# Side-chain replacements at a nanobody interface with a histidine phosphatase family protein

Target, a histidine phosphatase family protein from Alphaproteobacteria: MLLVRHGESAWNVVFGELRIDTGIADPELTATGREQAQSAAAQLAGQGVERLLASPYRRTLETASIIADTLGLDIEVEPLVRERCAFSCDQGSPPELLRRRWPSLDFTGLEPDWWGRRIESVDALQLRATEFIRRAALDPARERTAVVSHWGFILAATGRSVDNADIVRLPEAVPL

Starting nanobody (VHH): EVQLVESGGGLVQAGGSLRLSCVASGITLRNHITAWYRQPPGNERDWVATIGLVWINYADSVKGRFTVSRDNAKNTLYLQMNSLEPEDTATYYCWDFNSNIWGQGTLVTVSS

In silico complex, binder last:
């Protein structure tokens, strides 16, 4: 199973003009971020990827949309691989907004405040990542699956700090 | 006081083995994500190996030669290093993800 960090996001683009507008959450990709997503899609091509999961943030859904278009895949929404909500910019979009933007995606079961609305502890992030690794160990599709996620989740799942659009392998669950 | 203390470094010939230890005090490593990093002379700190609750992950350069383990009863992280190469020469650090605490490091020198 491969993990992809989303492309560069646009939250800084509006920072200077809007003076940290409280209505701006869940930033979109920059032009650079879209180019990074295209490069990640090219790297995934020929690696036998047949299934694509994405975190429900706009930046991960936009990255996943570019990959899905290139590989001819559908996107499955996976809240378990969401970023650690630590700052106001880590607030997500409500499911109703996401359905309007991505009407073909299934957001069933996504809570209205699925990002948690509160600061998530490092311990809670670590347990979420461990749960995902355990689930992946039981998934027969794991070796043909790519997952679009975030810096914090990937660090907790692999022990590696990664750059935008980097691709790393999820470790196998082992008895410890 | 919270500390991670590495030990077991030293001078070894190429092809040799060393076992590093990282003893934690003031925190419990049980159920933590803990890692080894290394800093070669004049270079940046590189990731070596990480141990989580149900998984272990290795850098490609050490896979098959190094083994990370944890003894929860002794509150100690280990790194067994076999088939050492001169390129493994570095200061080795342990790191606890959950507390974001680093050890002070132990020097490993591998001679030709």
């Amino acid at each position: 199973m491969l993990l992809v960090r989303h492309g560069e996001s646009a939250w800084n683009v509006v920072f200077g003009e809007l003076r940290i507008d409280t209505g701006i959450a869940d930033p979109e990709l920059t032009a650079t971020g879209r180019e990074q997503a295209q490069s990640a899609a090219a790297q995934l091509a020929g690696q036998g990827v047949e299934r694509l999961l994405a975190s429900p943030y706009r930046r991960t859904l936009e990255t996943a949309s570019i990959i899905a278009d290139t590989l001819g895949l559908d996107i499955e929404v996976e809240p378990l691989v969401r970023e650690r909500c630590a700052f106001s910019c880590d607030q997500g979009s409500p499911p109703e907004l996401l359905r309007r933007r991505w009407p073909s995606l299934d957001f069933t079961g996504l809570e209205p405040d699925w990002w948690g609305r509160r600061i998530e502890s490092v311990d809670a992030l670590q347990l979420r990542a461990t749960e995902f690794i355990r689930r992946a160990a039981l998934d027969p599709a794991r070796e043909r699956t790519a997952v679009v996620s975030h810096w914090g989740f990937i660090l907790a799942a692999t022990g590696r700090s990664v750059d935008n659009a980097d691709i790393v392998r999820l470790p196998e669950a082992v008895p410890l | 006081e919270v500390q991670l203390v590495e030990s077991g470094g030293g001078l070894v010939q190429a092809g040799g083995s060393l076992r590093l230890s990282c003893v934690a005090s003031g925190i419990t490593l049980r159920n933590h994500i803990t890692a080894w990093y290394r800093q070669p002379p004049g270079n940046e700190r590189d990731w070596v190996a990480t141990i989580g609750l149900v998984w272990i992950n290795y850098a490609d350069s050490v896979k098959g030669r190094f083994t990370v383990s944890r003894d929860n009863a002794k509150n100690t992280l280990y790194l067994q290093m076999n088939s050492l190469e001169p390129e493994d020469t570095a200061t080795y650090y342990c790191w606890d993800f959950n507390s974001n605490i680093w050890g002070q490091g132990t020097l490993v020198t591998v001679s030709s």

The site comprised helical target residues between V122 and R134, the helix end and loop from L155 to S161, and the C-terminal stretch from R169 to L176. The nanobody met it with all three CDRs and framework residues Y37 and W47. Numbering is sequential along each chain and follows no antibody scheme.

All structures and binding outcomes described here were computed, and none was measured. Each round altered the working design, meaning the best one so far, which was initially the starting nanobody.

## CDR2 and its neighbouring loops

Round 1 combined G52→N in CDR2 with F97→M in CDR3. G52 had grazed target L176, while F97 had rested against target V122, L155 and A156. The variant was far inferior by the score and was discarded. No reliable binding pose was predicted. Loss of the ring from a nonpolar patch or crowding at the glycine position could have been responsible, but the two were not separated.

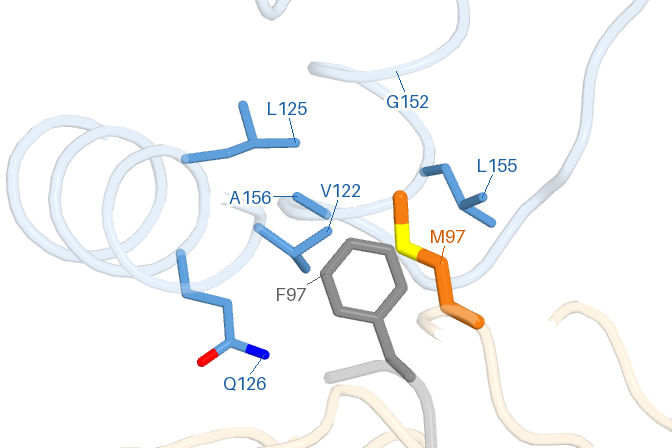
F97→M near target V122, L155 and A156, with the old side chain in gray, the new one in orange and target residues in blue. Throughout, dashed lines are the polar contacts of just the one model drawn; some don't hold up in repeat predictions, and the text doesn't count them.

Round 2 made the single replacement L53→R, at a leucine that had lain against target Q126 and T130. By the score, the result was far inferior. The arginine only brushed Q126, and the nanobody shifted. Despite some new contacts, binder V54 lost target R134 and its backbone hydrogen bond with target V174, and binder W55 lost target I133. A long, charged side chain apparently could not reproduce the fit of leucine against this helix.

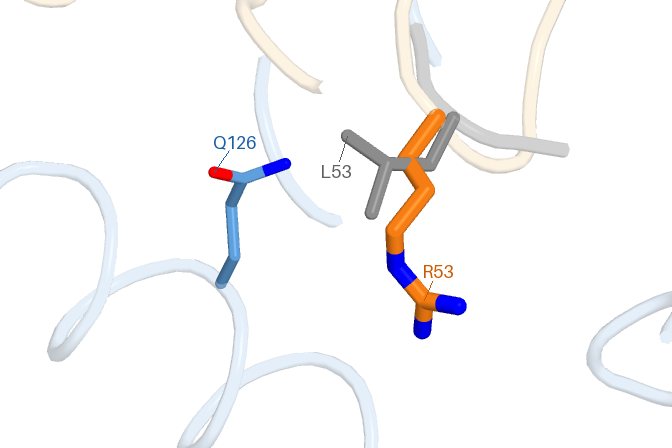
L53→R beside target Q126, with the old binder superimposed on the new pose.

Round 3 paired W55→D with F97→A. W55 had sat among target I133, A157, T158 and P171, and F97 had covered target V122, L155 and A156. This pair proved far inferior by the score, and the nanobody could not be placed with confidence. Stripping aromatic rings from two largely nonpolar patches, and offering one a charge instead, probably sacrificed much buried surface.

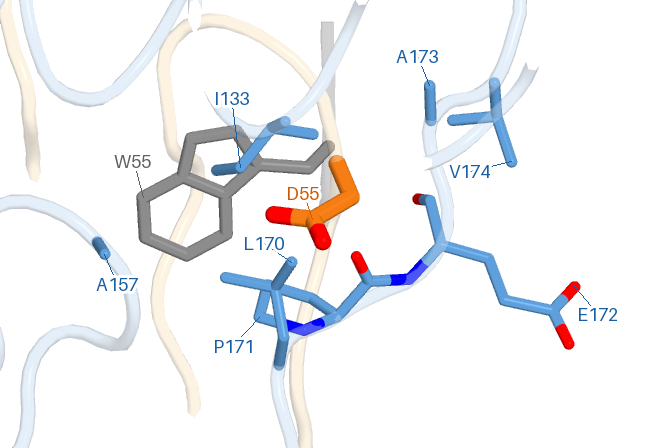
W55→D near target I133, A157 and P171, with the variant superimposed on the earlier pose.

In round 4, V54→M accompanied I56→W. V54 had touched target T130 and R134 and shared a backbone hydrogen bond with target V174; I56 had leaned on target L176. The score rated the variant far inferior. With no dependable pose, new contacts could not be assigned, although either larger side chain may have crowded the target's C-terminal stretch.

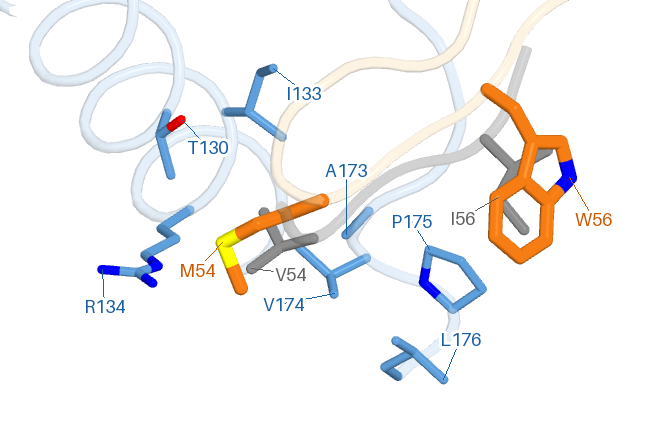
V54→M and I56→W with target T130, R134, V174 and L176.

Round 5 introduced I33→F in CDR1 together with V54→L. I33 had contacted target Q126 and A156, and V54 had bridged the target helix and V174. The outcome was again far inferior by the score, with an uncertain pose. Both replacements preserved nonpolar character while adding volume, suggesting limited room at one or both positions.

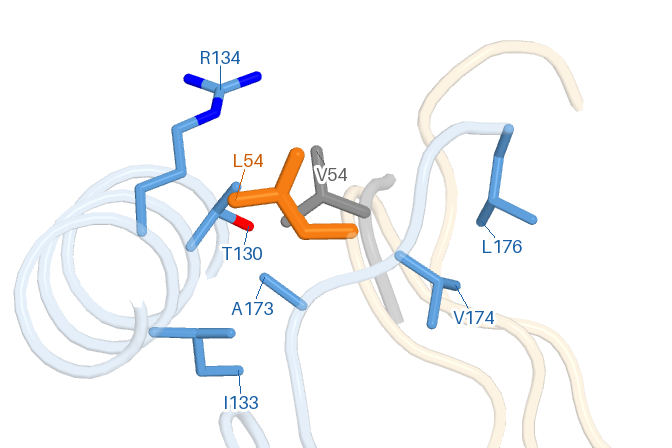
V54→L near target T130, R134 and V174, with the variant overlaid on the earlier pose.

Round 6 tested L53→E and W55→V, replacing the leucine on target Q126 and T130 and the tryptophan among target I133, A157, T158 and P171. The variant was inferior by the score. E53 found no lasting partner, and V55 reached only target T158 and G159. The pose moved, breaking the backbone bond to target V174 and parting binder I56 from target L176. Valine was plausibly too short to span the patch, and glutamate may have favored solvent over the helix surface.

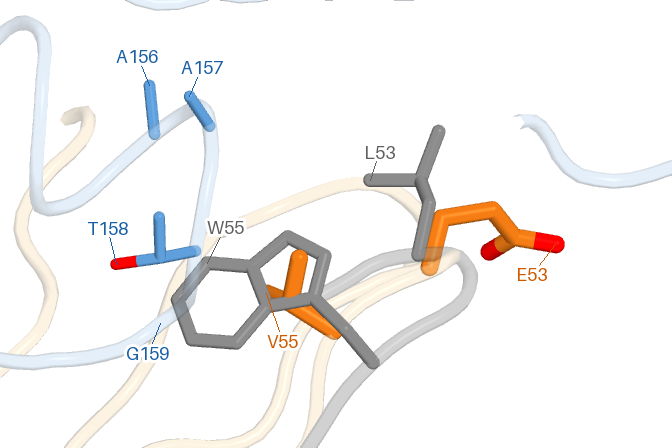
W55→V and L53→E with target A156 to G159, the old binder overlaid on the new pose.

Round 7 brought together L53→Y and I56→V, whose original side chains had met target Q126 and T130, and target L176, respectively. It was far inferior by the score and yielded no trustworthy complex. The tyrosine may have fitted the helix poorly, or the shorter valine may have given up useful packing.

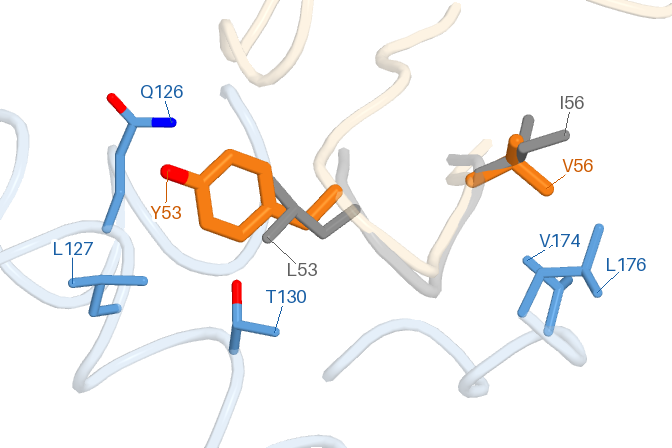
L53→Y and I56→V with target Q126, T130 and L176.

Round 8 comprised T50→H and W55→M. T50 had lain against target G159, next to the patch from target I133 to P171 that W55 occupied. By the score this variant was far inferior, and its placement was unresolved. Histidine might have been too bulky so near the target backbone, while flexible methionine lacked the flat face of a ring.

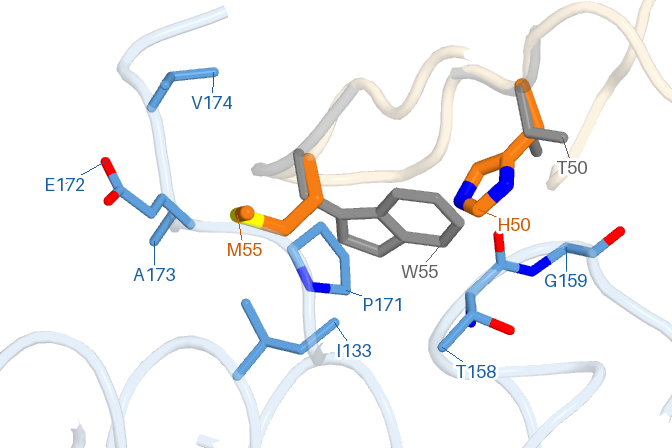
W55→M and T50→H near target I133, T158, G159 and P171, with the variant superimposed on the earlier pose.

Round 9 applied W55→F and I56→T to the still unchanged starting nanobody. W55 had contacted target I133, A157, T158 and P171, and I56 had contacted target L176. The result was inferior by the score. In a shifted pose, F55 retained only T158, T56 had no stable contact, and the backbone bond to target V174 was lost. A small, polar threonine may have been a poor partner for L176.

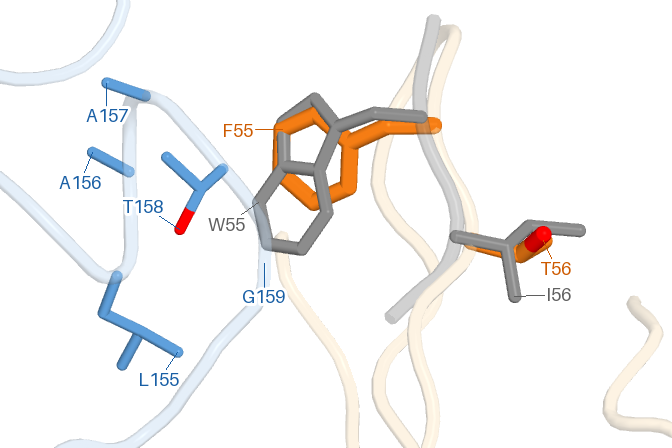
W55→F and I56→T with target L155 to G159, the old binder superimposed on the new pose.

Round 10 altered the same two residues, with the same prior contacts, as W55→F and I56→L. This variant was superior by the score and became the working design. F55 kept all the tryptophan's partners, and L56 stayed on target L176. Binder T50 gained packing and a hydrogen bond to the backbone at target T158, and binder N98 gained a hydrogen bond to target Q126. Because rounds 9 and 10 differed only at position 56, leucine was preferred to threonine there, probably for its nonpolar reach. The gain over the starting design could not be assigned to either replacement alone.

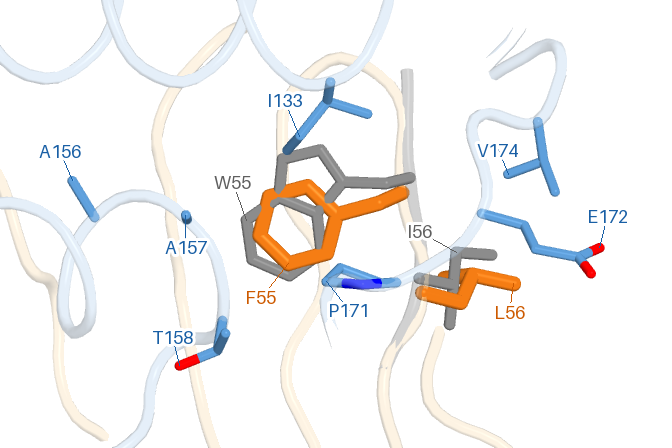
W55→F and I56→L with target I133, A157, T158, P171 and V174.

## CDR1 and the CDR2 contacts with the target's C-terminal stretch

Round 11 reversed a charge with R30→E, at a CDR1 residue that had made no persistent target contact. The variant was essentially equivalent by the score, and R30 was retained. The glutamate also stayed clear of the target, which probably explained the indifference to charge.

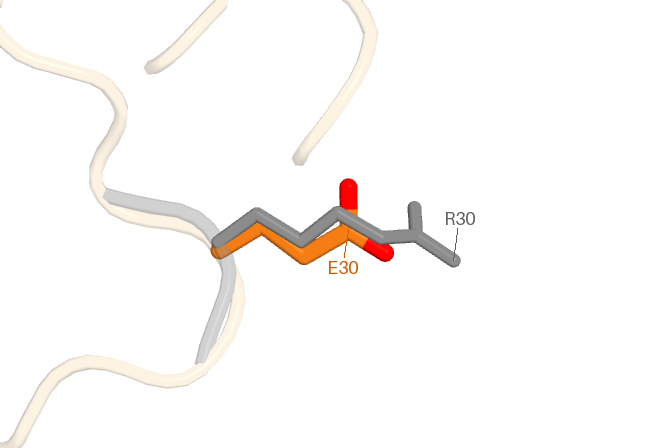
R30→E, with no target residue near enough to be drawn.

Round 12 joined N31→I to N57→H. N31 had hydrogen-bonded through its backbone to target Q126; N57 had bonded to the backbone of target T158 and touched target P171. The pair was superior by the score, and both replacements were carried forward. I31 preserved the backbone bond. H57 lay against T158 and P171 and hydrogen-bonded to the backbone of target R169, while binder L53 and W95 gained contacts with target Q126 and G159, respectively. Histidine's ability to combine ring packing with hydrogen bonding offered a plausible explanation, although a contribution from I31 was not excluded.

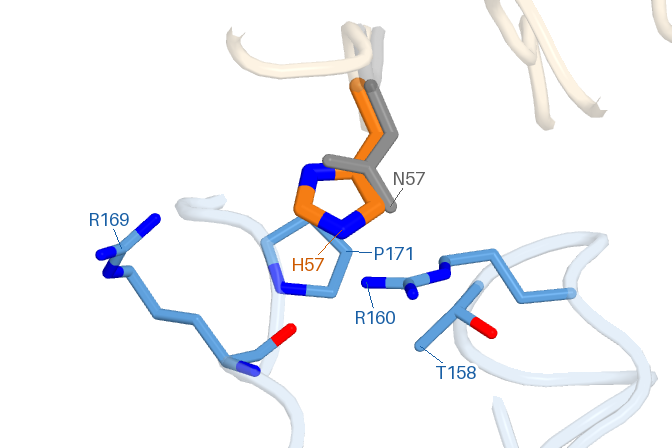
N57→H with target T158, R160, R169 and P171.

Round 13 made I31→G and F55→W. I31 had supplied the backbone bond to target Q126, and F55 had nestled among target I133, A157, T158 and P171. The variant was inferior to the working design by the score. G31 kept its bond, but W55 now hydrogen-bonded to target T130 and lay against T130, I133 and A173 to P175. Although other contacts formed, binder Y37 and T50 lost their bonds to the target backbone at G159 and T158. Tryptophan had occupied the original patch in the starting design, so any misfit presumably depended on its new neighbours; glycine may also have loosened CDR1.

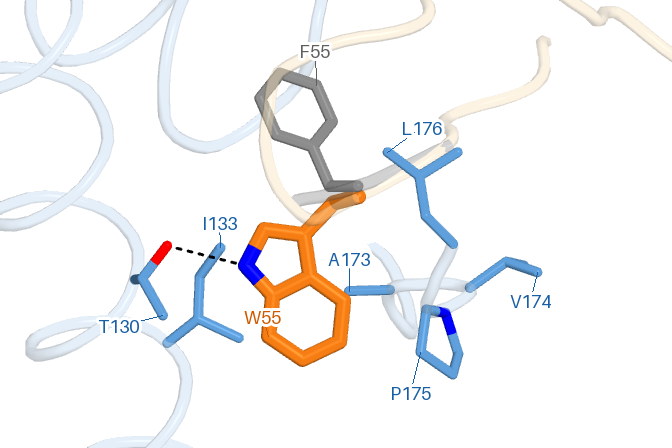
F55→W near target T130, I133 and A173 to P175, with the old binder overlaid on the new pose.

Round 14 examined F55→Y alone, adding a hydroxyl to the ring that had touched target I133, A157, T158 and P171. It was far inferior by the score. The pose shifted, and the tyrosine settled against target T130, I133, A173 and P175. Hydrogen bonds from binder I31, Y37 and T50 disappeared, and new contacts by binder I33 and W47 evidently did not compensate. The hydroxyl probably lacked room or a polar partner where phenylalanine had sat.

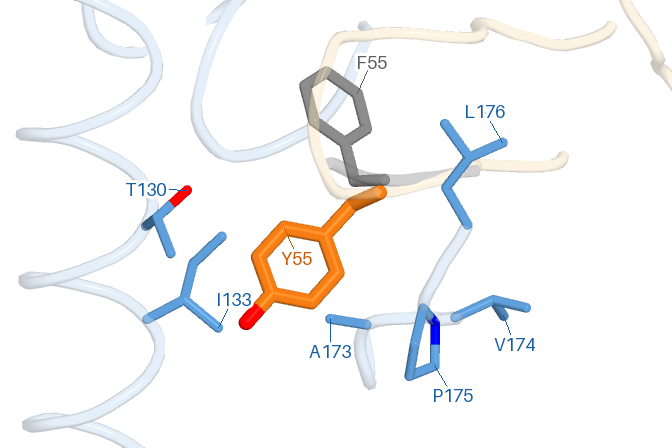
F55→Y near target T130, I133, A173 and P175, with the old binder superimposed on the new pose.

## Positions facing the target helices and L176

Round 15 tested G52→D, at the glycine that had only skimmed target L176. The score placed this variant far inferior, and no credible pose emerged. That marginal contact did not explain so large an effect. The loop may have needed glycine's small size or backbone freedom, an interpretation also consistent with round 1.

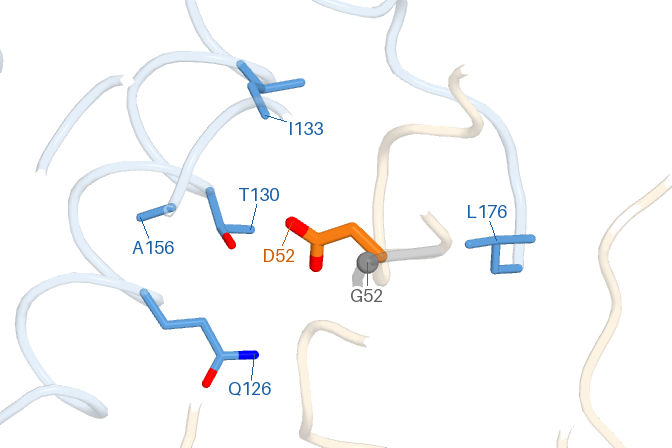
G52→D near target Q126, T130, A156 and L176, with the variant overlaid on the earlier pose.

Round 16 combined I51→T and V54→T. I51 had lightly touched target L176, whereas V54 had contacted target T130, I133 and R134 and held the backbone bond with target V174. The variant was far inferior by the score and could not be positioned reliably. Threonine retained the branching of both residues, so added polarity, or lost bulk at position 51, was a likely cause.

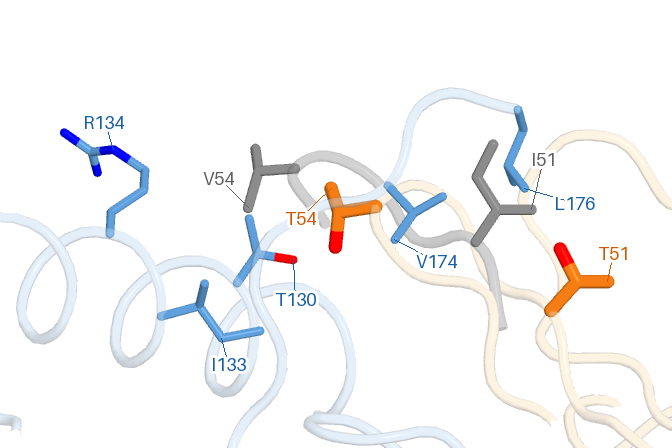
V54→T and I51→T with target T130, I133, R134, V174 and L176.

Round 17 introduced I33→N, where isoleucine had rested on target Q126 and A156. The replacement was superior by the score and was kept. N33 remained against Q126 and formed hydrogen bonds with it and with the backbone of A156. Binder H57 also gained packing with target R169, as did binder F97 with Q126. The compact amide probably satisfied polar groups that isoleucine could only cover.

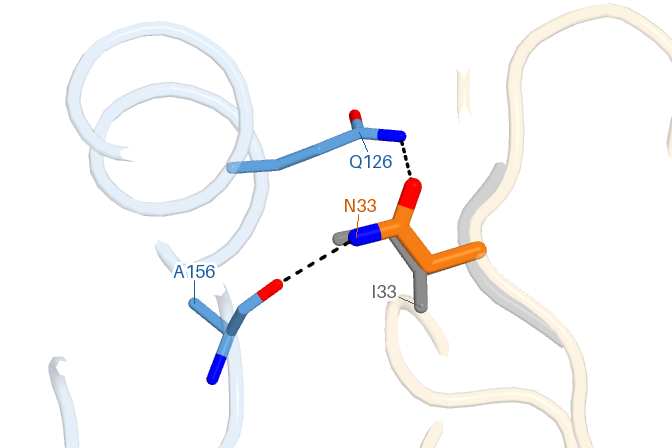
I33→N with target Q126 and A156.

## The assembled interface

The best design carried N31→I, I33→N, W55→F, I56→L and N57→H. It was far superior to the starting nanobody by the score, and its interface was predicted with confidence.

Final sequence: EVQLVESGGGLVQAGGSLRLSCVASGITLRIHNTAWYRQPPGNERDWVATIGLVFLHYADSVKGRFTVSRDNAKNTLYLQMNSLEPEDTATYYCWDFNSNIWGQGTLVTVSS

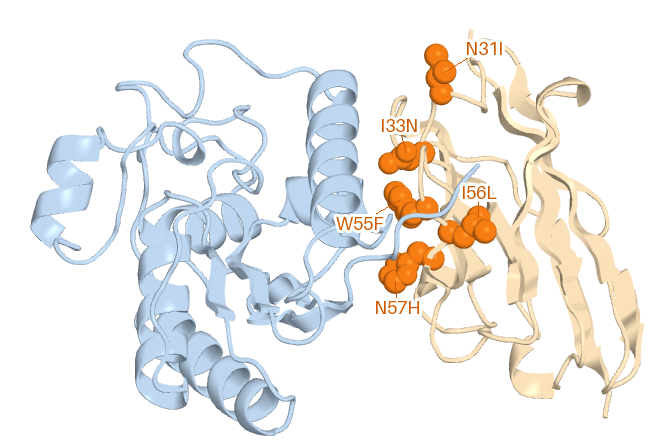
The whole final complex, with the target in pale blue, the binder in pale orange and side chains that differ from the start as orange spheres.

The predictions favored a closely fitted, nonpolar CDR2. Binder F55 lay among target I133, A157, T158 and P171, with L53 and V54 on the helix around target T130, and I51 and L56 against target L176. The backbone bond between binder V54 and target V174 accompanied this arrangement, and binder F97 covered a second patch at target V122, L155 and A156.

Around that core, the predictions favored hydrogen-bonding side chains: binder N33 for target Q126 and A156, N98 for target D123 and Q126, and Y37, T50 and H57 for the target backbone at G159, T158 and R169. Single replacements argued against aspartate in place of binder G52, arginine at 53 and tyrosine at 55. Paired replacements argued, less directly, against enlarging V54, placing threonine at 51, 54 or 56, and removing the aromatic rings at 55 and 97.